A tryptophan just short of the chain's end is the landmark of this site on a DUF4332 domain-containing protein from Bacteroidota. It sits in a terminal loop, among a leucine, a proline and two aspartates, beside a helix bearing glutamates. The binder is a nanobody, numbered sequentially along its chain rather than by an antibody scheme. Every structure and outcome here is computed, and none comes from an experiment.

The target sequence: MTGKTTIQEVLLFPQMKPENVQKKDSAERYTEIGVPTEWVEPLQKLGYDMVDKLKGLNPNKLHQDLCGYNKKNKLGLANPTKEMVEQWCLDPWD

The starting nanobody, which is the first parent sequence: QVQLQESGGGSVQAGGSLTLSCAASGYTESVNVIGWFRQAPGKENEGVAAIFILIGRTTYADSVKGRFTISRDNAKDTVYLRMNSLKPEDTAIYYCASKGRDRNSGGFKKYWGQGTQVTVSS

Predicted structure:
């Protein structure tokens, strides 16, 4: 392929509009830190569309907000424990 | 209320290995993460490695990834930092630290050990 510079030239183009703004993290990013799958969408709808936005939150307040969201929207989910929510909010470096 | 006691520091030649230990005592059920920080002369404190107690997830600074391993002995409330392929730039005081729930609901409170010196000579 070294003689086929066209592929090489395309790979060297620095401007790519398609490095599109990823508007939210994948569900796998959340489950890696212990978020149950069924809670990923509620978290994102509450405004935590990137896992990093959970870091440093007050876990008691987030827990209350999640339990309230579950009840208000009649989702019927098992509420996360306070201990689970604490783990989601931890920033080990801060 | 949480007390952390480091051990295992010392001097080693470049390329060598050391294992640090952090024994946690007191109220360990409130501890959510235990990790290691280090401070070299003239530098700021930096995070090295951490283990999340509930889910077992580990995380590392880029500078030590692949060389250092953090682990936990569930039976002894002890966290280890196995340091391989040591370099002179790893020379620092290493501190064990934990984060747990603060009774005042302000989030988390961090607790620190006294530090243990690691010296890596060329």
């Amino acid at each position: 392929m070294t003689g086929k510079t066209t592929i090489q030239e395309v790979l060297l183009f620095p401007q790519m509009k398609p490095e599109n703004v990823q508007k939210k993290d994948s569900a796998e990013r959340y489950t890696e830190i212990g978020v149950p799958t069924e809670w990923v969408e509620p978290l994102q709808k509450l405004g935590y569309d990137m896992v990093d936005k959970l870091k440093g939150l007050n876990p008691n307040k987030l827990h209350q907000d999640l339990c309230g969201y579950n009840k208000k929207n009649k989702l019927g989910l098992a509420n996360p424990t306070k201990e689970m929510v604490e783990q989601w909010c931890l920033d080990p470096w801060d | 209320q949480v007390q952390l006691q480091e051990s295992g520091g010392g001097s080693v030649q470049a390329g060598g290995s050391l294992t640090l230990s952090c024994a946690a005592s007191g109220y360990t059920e409130s501890v959510n993460v235990i990790g290691w920080f280090r401070q070299a002369p003239g530098k700021e404190n930096e995070g090295v490695a951490a283990i999340f107690i509930l889910i077992g997830r580990t995380t590392y600074a880029d500078s030590v990834k692949g060389r250092f391993t953090i682990s936990r002995d569930n039976a002894k409330d002890t966290v280890y930092l196995r340091m391989n392929s040591l370099k002179p730039e790893d020379t620092a005081i290493y501190y064990c630290a934990s984060k747990g729930r603060d009774r005042n609901s302000g989030g988390f409170k961090k607790y620190w050990g006294q530090g243990t010196q690691v010296t890596v000579s060329s």

What does K110R do in the nanobody's CDR3? The modelled interface improves, and this mutant becomes the parent sequence. Lys110 hydrogen-bonds to the backbone of target Asp94, while arginine also reaches the backbone of Pro92. Its broad guanidinium group probably suits a loop offering several carbonyl oxygens.

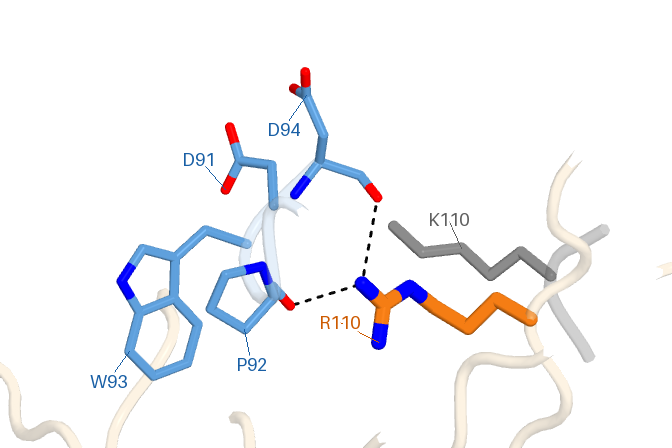
K110R beside target Pro92, Trp93 and Asp94, with the old side chain gray, the new one orange and target residues blue. Dashes in these pictures mark polar contacts in a single prediction; the text counts only contacts that most of the models share.

How does F52N fare in CDR2? It is predicted to destabilize the complex and is dropped. Phe52 rests against target Gln87, Leu90 and Pro92, whereas asparagine only hydrogen-bonds to Gln87. Nanobody Val33 picks up Pro92, but its Leu54 leaves target Glu83 and Met84. A small polar group seems a poor substitute on this largely nonpolar patch.

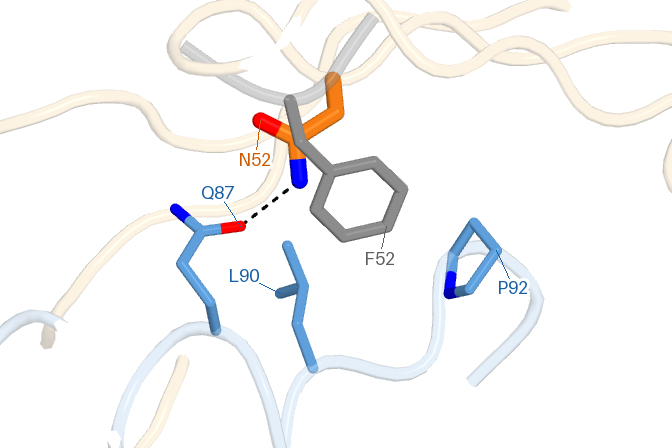
F52N with target Gln87, Leu90 and Pro92.

What follows from R110L in CDR3? The modelled interface deteriorates sharply, so arginine stays. Leucine cannot donate the side-chain hydrogen bonds that Arg110 makes to the backbone of target Pro92 and Asp94. That loss is a plausible cause, but the mutant's placement is too uncertain to read contacts from.

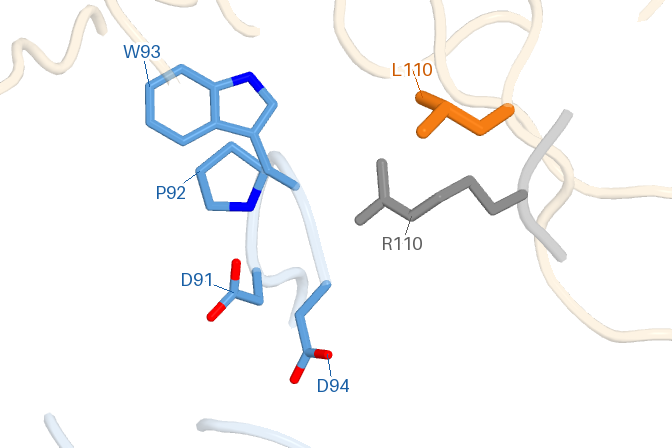
R110L near target Pro92, Trp93 and Asp94.

What about F108L, also in CDR3? Predicted stability is about the same, and the parent sequence stands. Phe108 touches target Pro59, Glu86 and Leu90, of which leucine keeps only Leu90. Nanobody Arg101 also loses Pro59, but its Asn32, Leu54 and Ile55 gain contacts around target Gln87 and Met84, perhaps compensating.

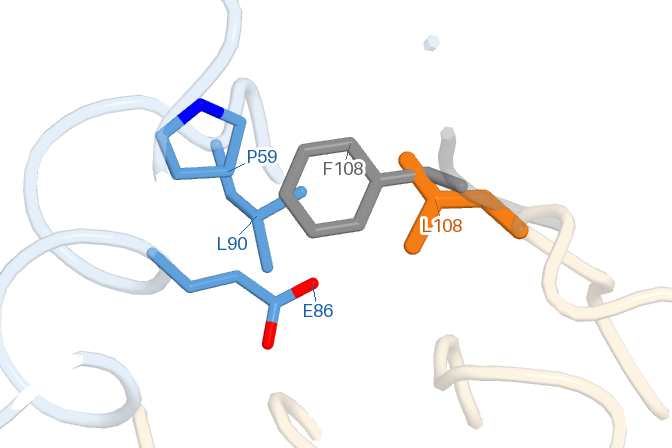
F108L with target Pro59, Glu86 and Leu90.

How does the complex respond to F52I in CDR2? The modelled interface deteriorates, and phenylalanine is retained. Isoleucine keeps target Gln87 but gives up Leu90 and Pro92, and nanobody Asn32 loses its hydrogen bond to target Glu86. Nanobody Arg57 trades target Ile33 for a salt bridge with Glu32, apparently without making up the difference. Hydrophobicity alone does not seem sufficient at position 52.

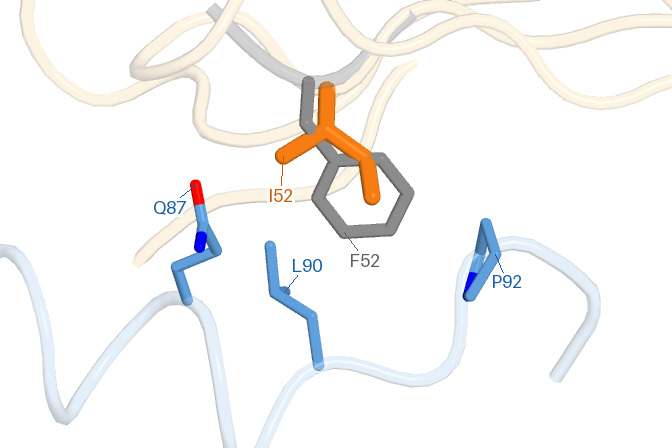
F52I with target Gln87, Leu90 and Pro92.

What happens when R101E reverses a charge in CDR3? The mutation is predicted to destabilize the complex and is set aside. Arg101 lies against target Pro59 and forms a salt bridge with Glu86. Glutamate gains a hydrogen bond to target Asn60, but loses Pro59 and brings negative charge close to Glu86, where repulsion is likely.

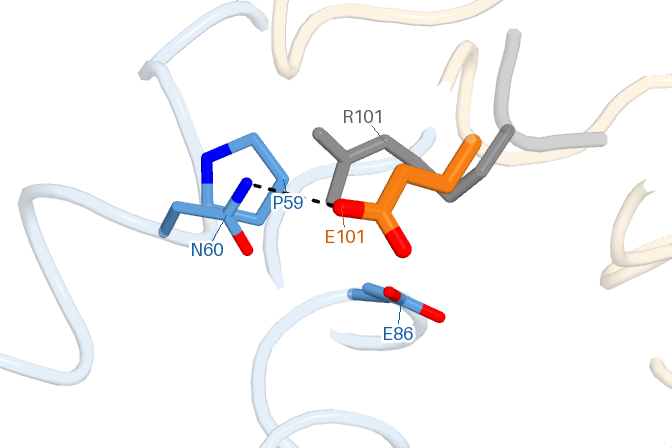
R101E with target Pro59, Asn60 and Glu86.

Where does R110Q leave the design? The modelled interface deteriorates, and the parent sequence keeps Arg110. Glutamine only grazes target Asp94, without arginine's hydrogen bonds to the Pro92 and Asp94 backbone. Although polar, it is shorter and uncharged, so reach or positive charge probably matters at this acidic chain end.

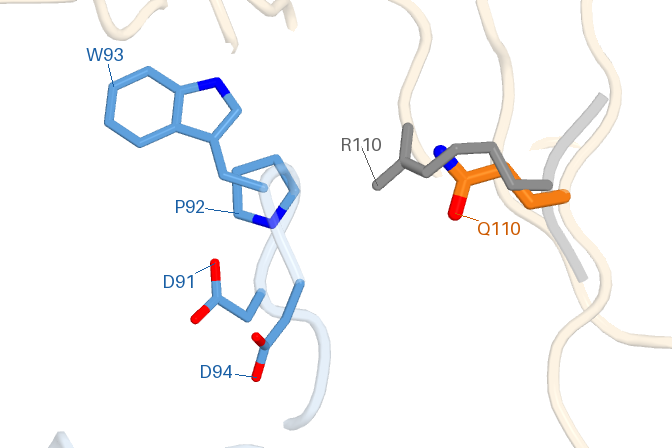
R110Q near target Pro92, Trp93 and Asp94.

What is the effect of I55S in CDR2? The modelled interface is essentially unchanged, and the mutation is not adopted. Ile55 merely brushes target Ile33, Gly34 and Gln87, while serine hydrogen-bonds to Gln87. A bond at the rim may gain little, since water can satisfy the same groups.

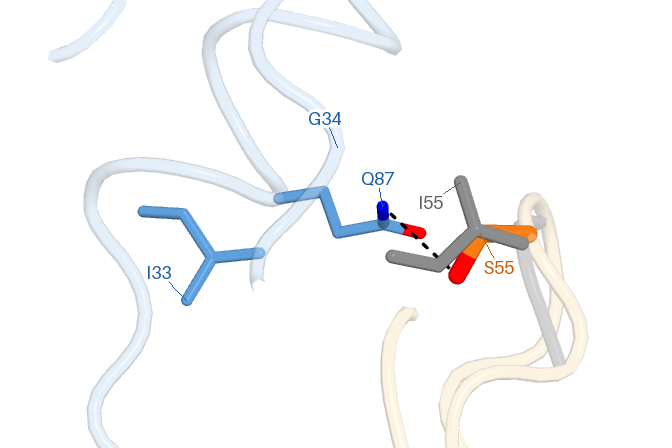
I55S with target Ile33, Gly34 and Gln87.

What does G106D bring to CDR3? It is predicted to stabilize the complex and joins K110R in the parent sequence. Gly106 has no consistent partner, whereas aspartate comes lightly against target Asn58, Pro59 and Asn60. The asparagine amides could suit a carboxylate, or the loop may become less flexible, but such faint contacts do not settle the cause.

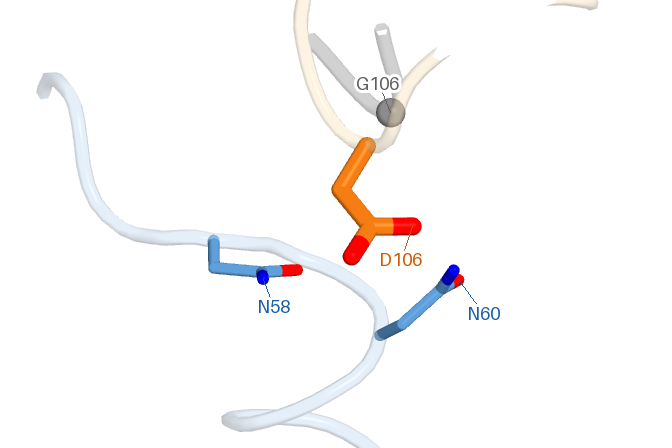
G106D near target Asn58 and Asn60.

How does K99L play out in CDR3? The modelled interface deteriorates, so lysine remains. Lys99 lies along target Leu90 and hydrogen-bonds to the backbone of Asp91 and Asp94. Leucine preserves only the Leu90 contact, and nanobody Val33 and Phe52 both lose theirs with that residue. Lysine's charged tip probably holds the terminal loop in place.

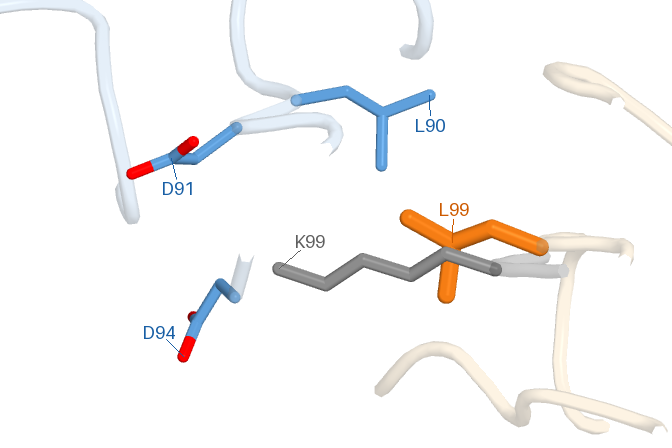
K99L with target Leu90, Asp91 and Asp94.

What comes of R101F in CDR3? It is predicted to stabilize the complex greatly, and the mutant becomes the parent sequence. Arginine's salt bridge with target Glu86 disappears, but the ring spreads over Pro59, Asn60 and Glu86. Nanobody Arg103 gains contact with target Lys82, while its Phe108 leaves Glu86. Covering this surface appears to be worth more than an exposed charge pair.

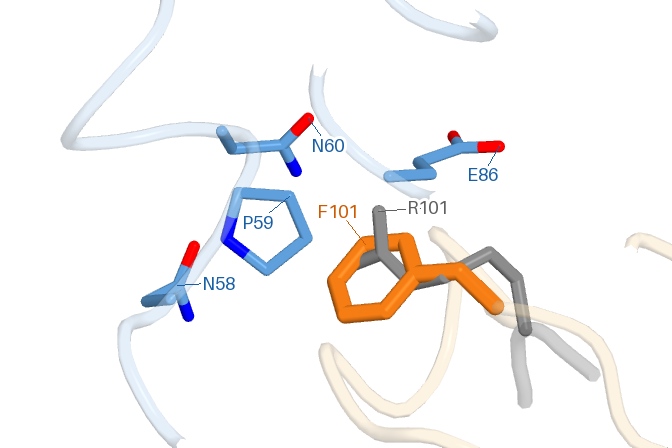
R101F with target Asn58, Pro59, Asn60 and Glu86.

What does V33I change in CDR1? The modelled interface deteriorates, and valine is kept. Val33 touches target Leu90, and isoleucine adds Pro92, which nanobody Thr59 now meets too. However, nanobody Leu54 loses target Glu83. The extra bulk may nudge the partners out of their fit.

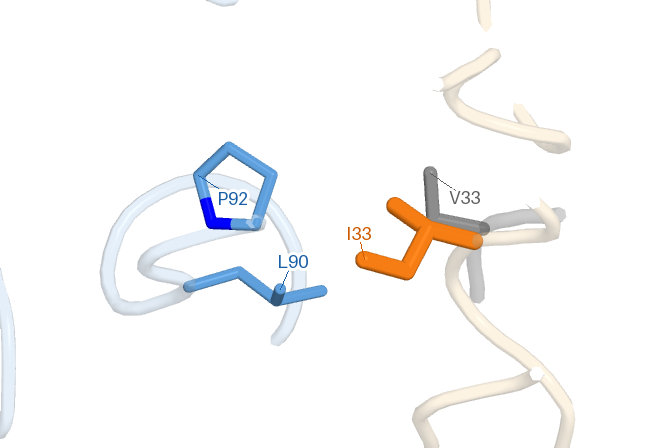
V33I with target Leu90 and Pro92.

How does F52L compare in CDR2? Predicted stability hardly moves, and Phe52 stays. Leucine keeps target Gln87 but loses Leu90 and Pro92. Nanobody Ile55 gains target Gly34, its Arg57 swaps target Ile33 for a salt bridge with Glu32, and its Lys99 slips off Leu90. Isoleucine had similar contacts in an earlier parent sequence, so they do not explain why leucine is better tolerated.

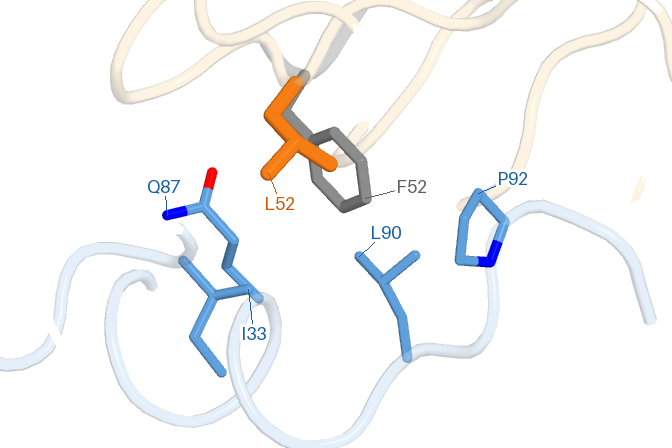
F52L with target Ile33, Gln87, Leu90 and Pro92.

And V33Y in CDR1? This mutation is predicted to destabilize the complex severely and is discarded. Tyrosine keeps valine's contact with target Leu90, and also touches Pro92 and hydrogen-bonds to its backbone. Yet nanobody Asn32 loses target Leu90, and its Leu54 loses target Glu83. As with isoleucine, crowding seems to outweigh the added contacts.

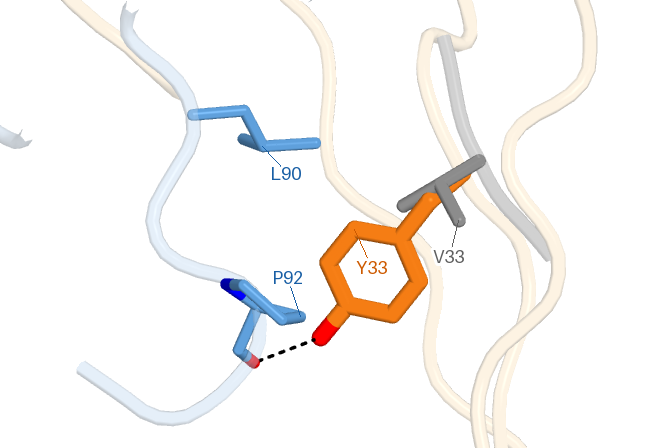
V33Y with target Leu90 and Pro92.

What happens with F101S in CDR3? The modelled interface deteriorates markedly, leaving the parent sequence as it is. Serine touches and hydrogen-bonds to target Glu86, but abandons the ring's contacts with Pro59 and Asn60. Nanobody Arg103 loses target Lys82, while its Phe108 returns to Glu86. Serine is probably too small to cover the patch.

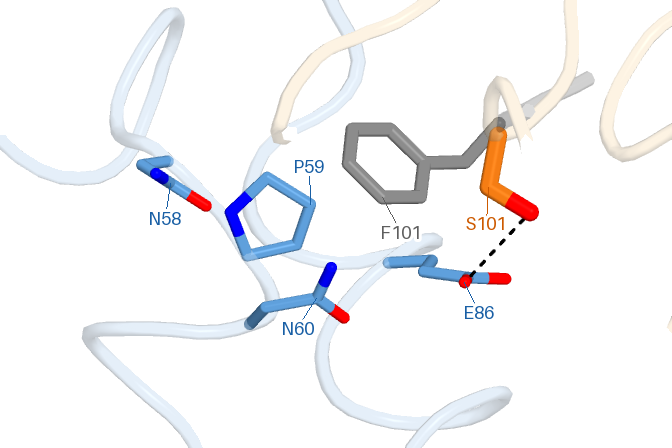
F101S with target Asn58, Pro59, Asn60 and Glu86.

How does F101L perform? It is predicted to destabilize the complex, though less than serine, and is not kept. Leucine holds target Pro59 and Glu86 but misses Asn60, and nanobody Arg103 again loses target Lys82. Partial coverage gives an intermediate result, suggesting that a broad, flat ring fits best.

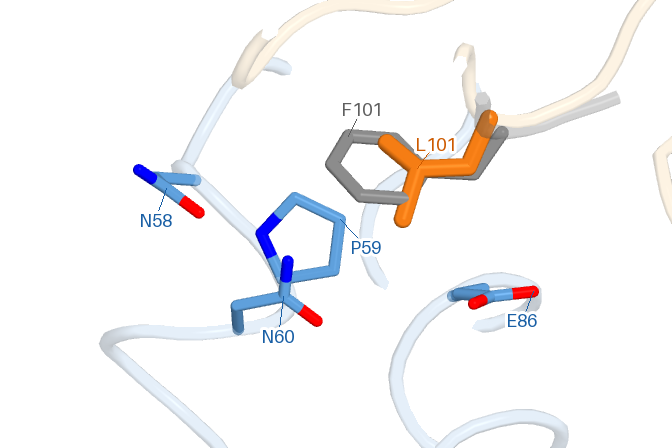
F101L with target Asn58, Pro59, Asn60 and Glu86.

What does F101Y do? The modelled interface holds about level, so phenylalanine remains. Tyrosine preserves the contacts with target Pro59, Asn60 and Glu86 and adds a hydrogen bond to Asn58. The ring appears to do the work, with no clear benefit from the hydroxyl.

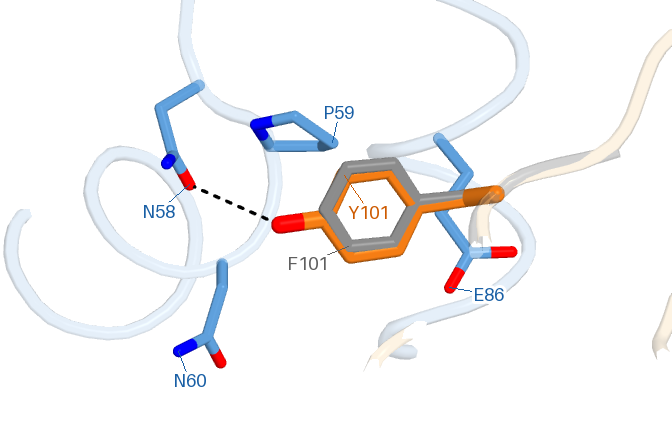
F101Y with target Asn58, Pro59, Asn60 and Glu86.

How does R110L behave now that the parent sequence carries G106D and R101F? It is again predicted to destabilize the complex severely, and is rejected. Arginine's hydrogen bonds to the backbone of target Pro92 and Asp94 vanish, and leucine finds no lasting partner, although nanobody Val33 gains Pro92. The gains elsewhere in CDR3 apparently cannot replace this hold on the terminal loop.

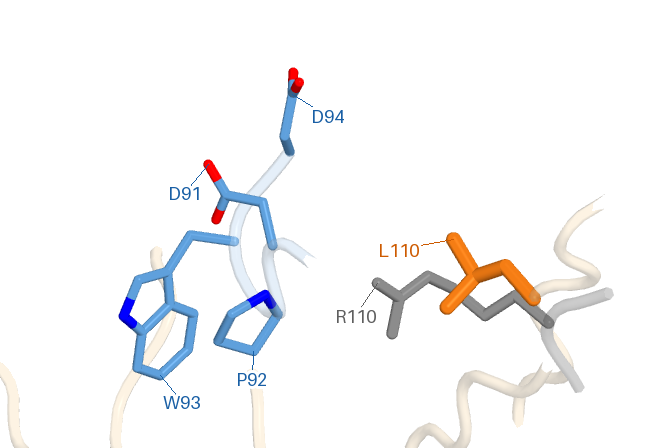
R110L near target Pro92, Trp93 and Asp94.

The best design overall carries R101F/G106D/K110R, and its sequence is: QVQLQESGGGSVQAGGSLTLSCAASGYTESVNVIGWFRQAPGKENEGVAAIFILIGRTTYADSVKGRFTISRDNAKDTVYLRMNSLKPEDTAIYYCASKGFDRNSDGFKRYWGQGTQVTVSS

Its modelled interface is greatly improved over the start and is predicted with confidence. In this model, nanobody Asp106 hydrogen-bonds to target Asn58 and Asn60, and nanobody Arg103 forms salt bridges with target Glu83 and Glu86.

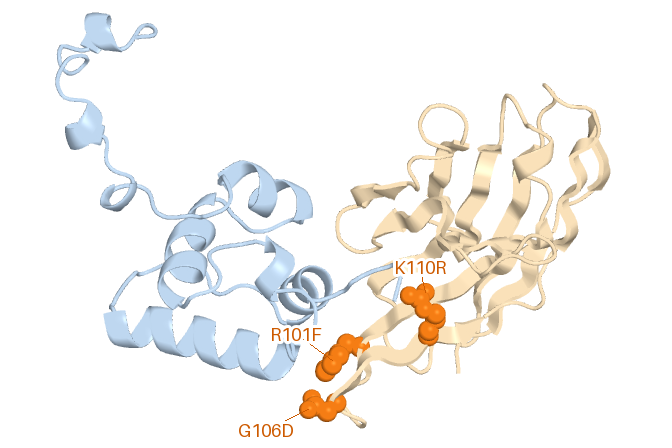
The final complex, with the target pale blue, the nanobody pale orange and the mutated side chains as orange spheres.

What, then, does this target want from a binder? The predictions favor long, positively charged hydrogen-bond donors for the backbone of its terminal loop, namely lysine at nanobody position 99 and arginine at 110. They favor an aromatic ring, phenylalanine or tyrosine, at 101 over target Pro59, Asn60 and Glu86, and aspartate over glycine at 106. Around target Leu90, they favor a compact valine at 33 and phenylalanine or leucine at 52, while 55 and 108 each tolerate the smaller residue tried. Target Trp93 rests against nanobody Phe37, Ala50 and Thr59, none of which is varied here.

The predictions disfavor leucine at 99 or 110, glutamine at 110, extra bulk at 33, asparagine or isoleucine at 52, and small, aliphatic or acidic side chains at 101. They also caution against trusting a new hydrogen bond when it costs surface coverage or the contacts of neighboring residues.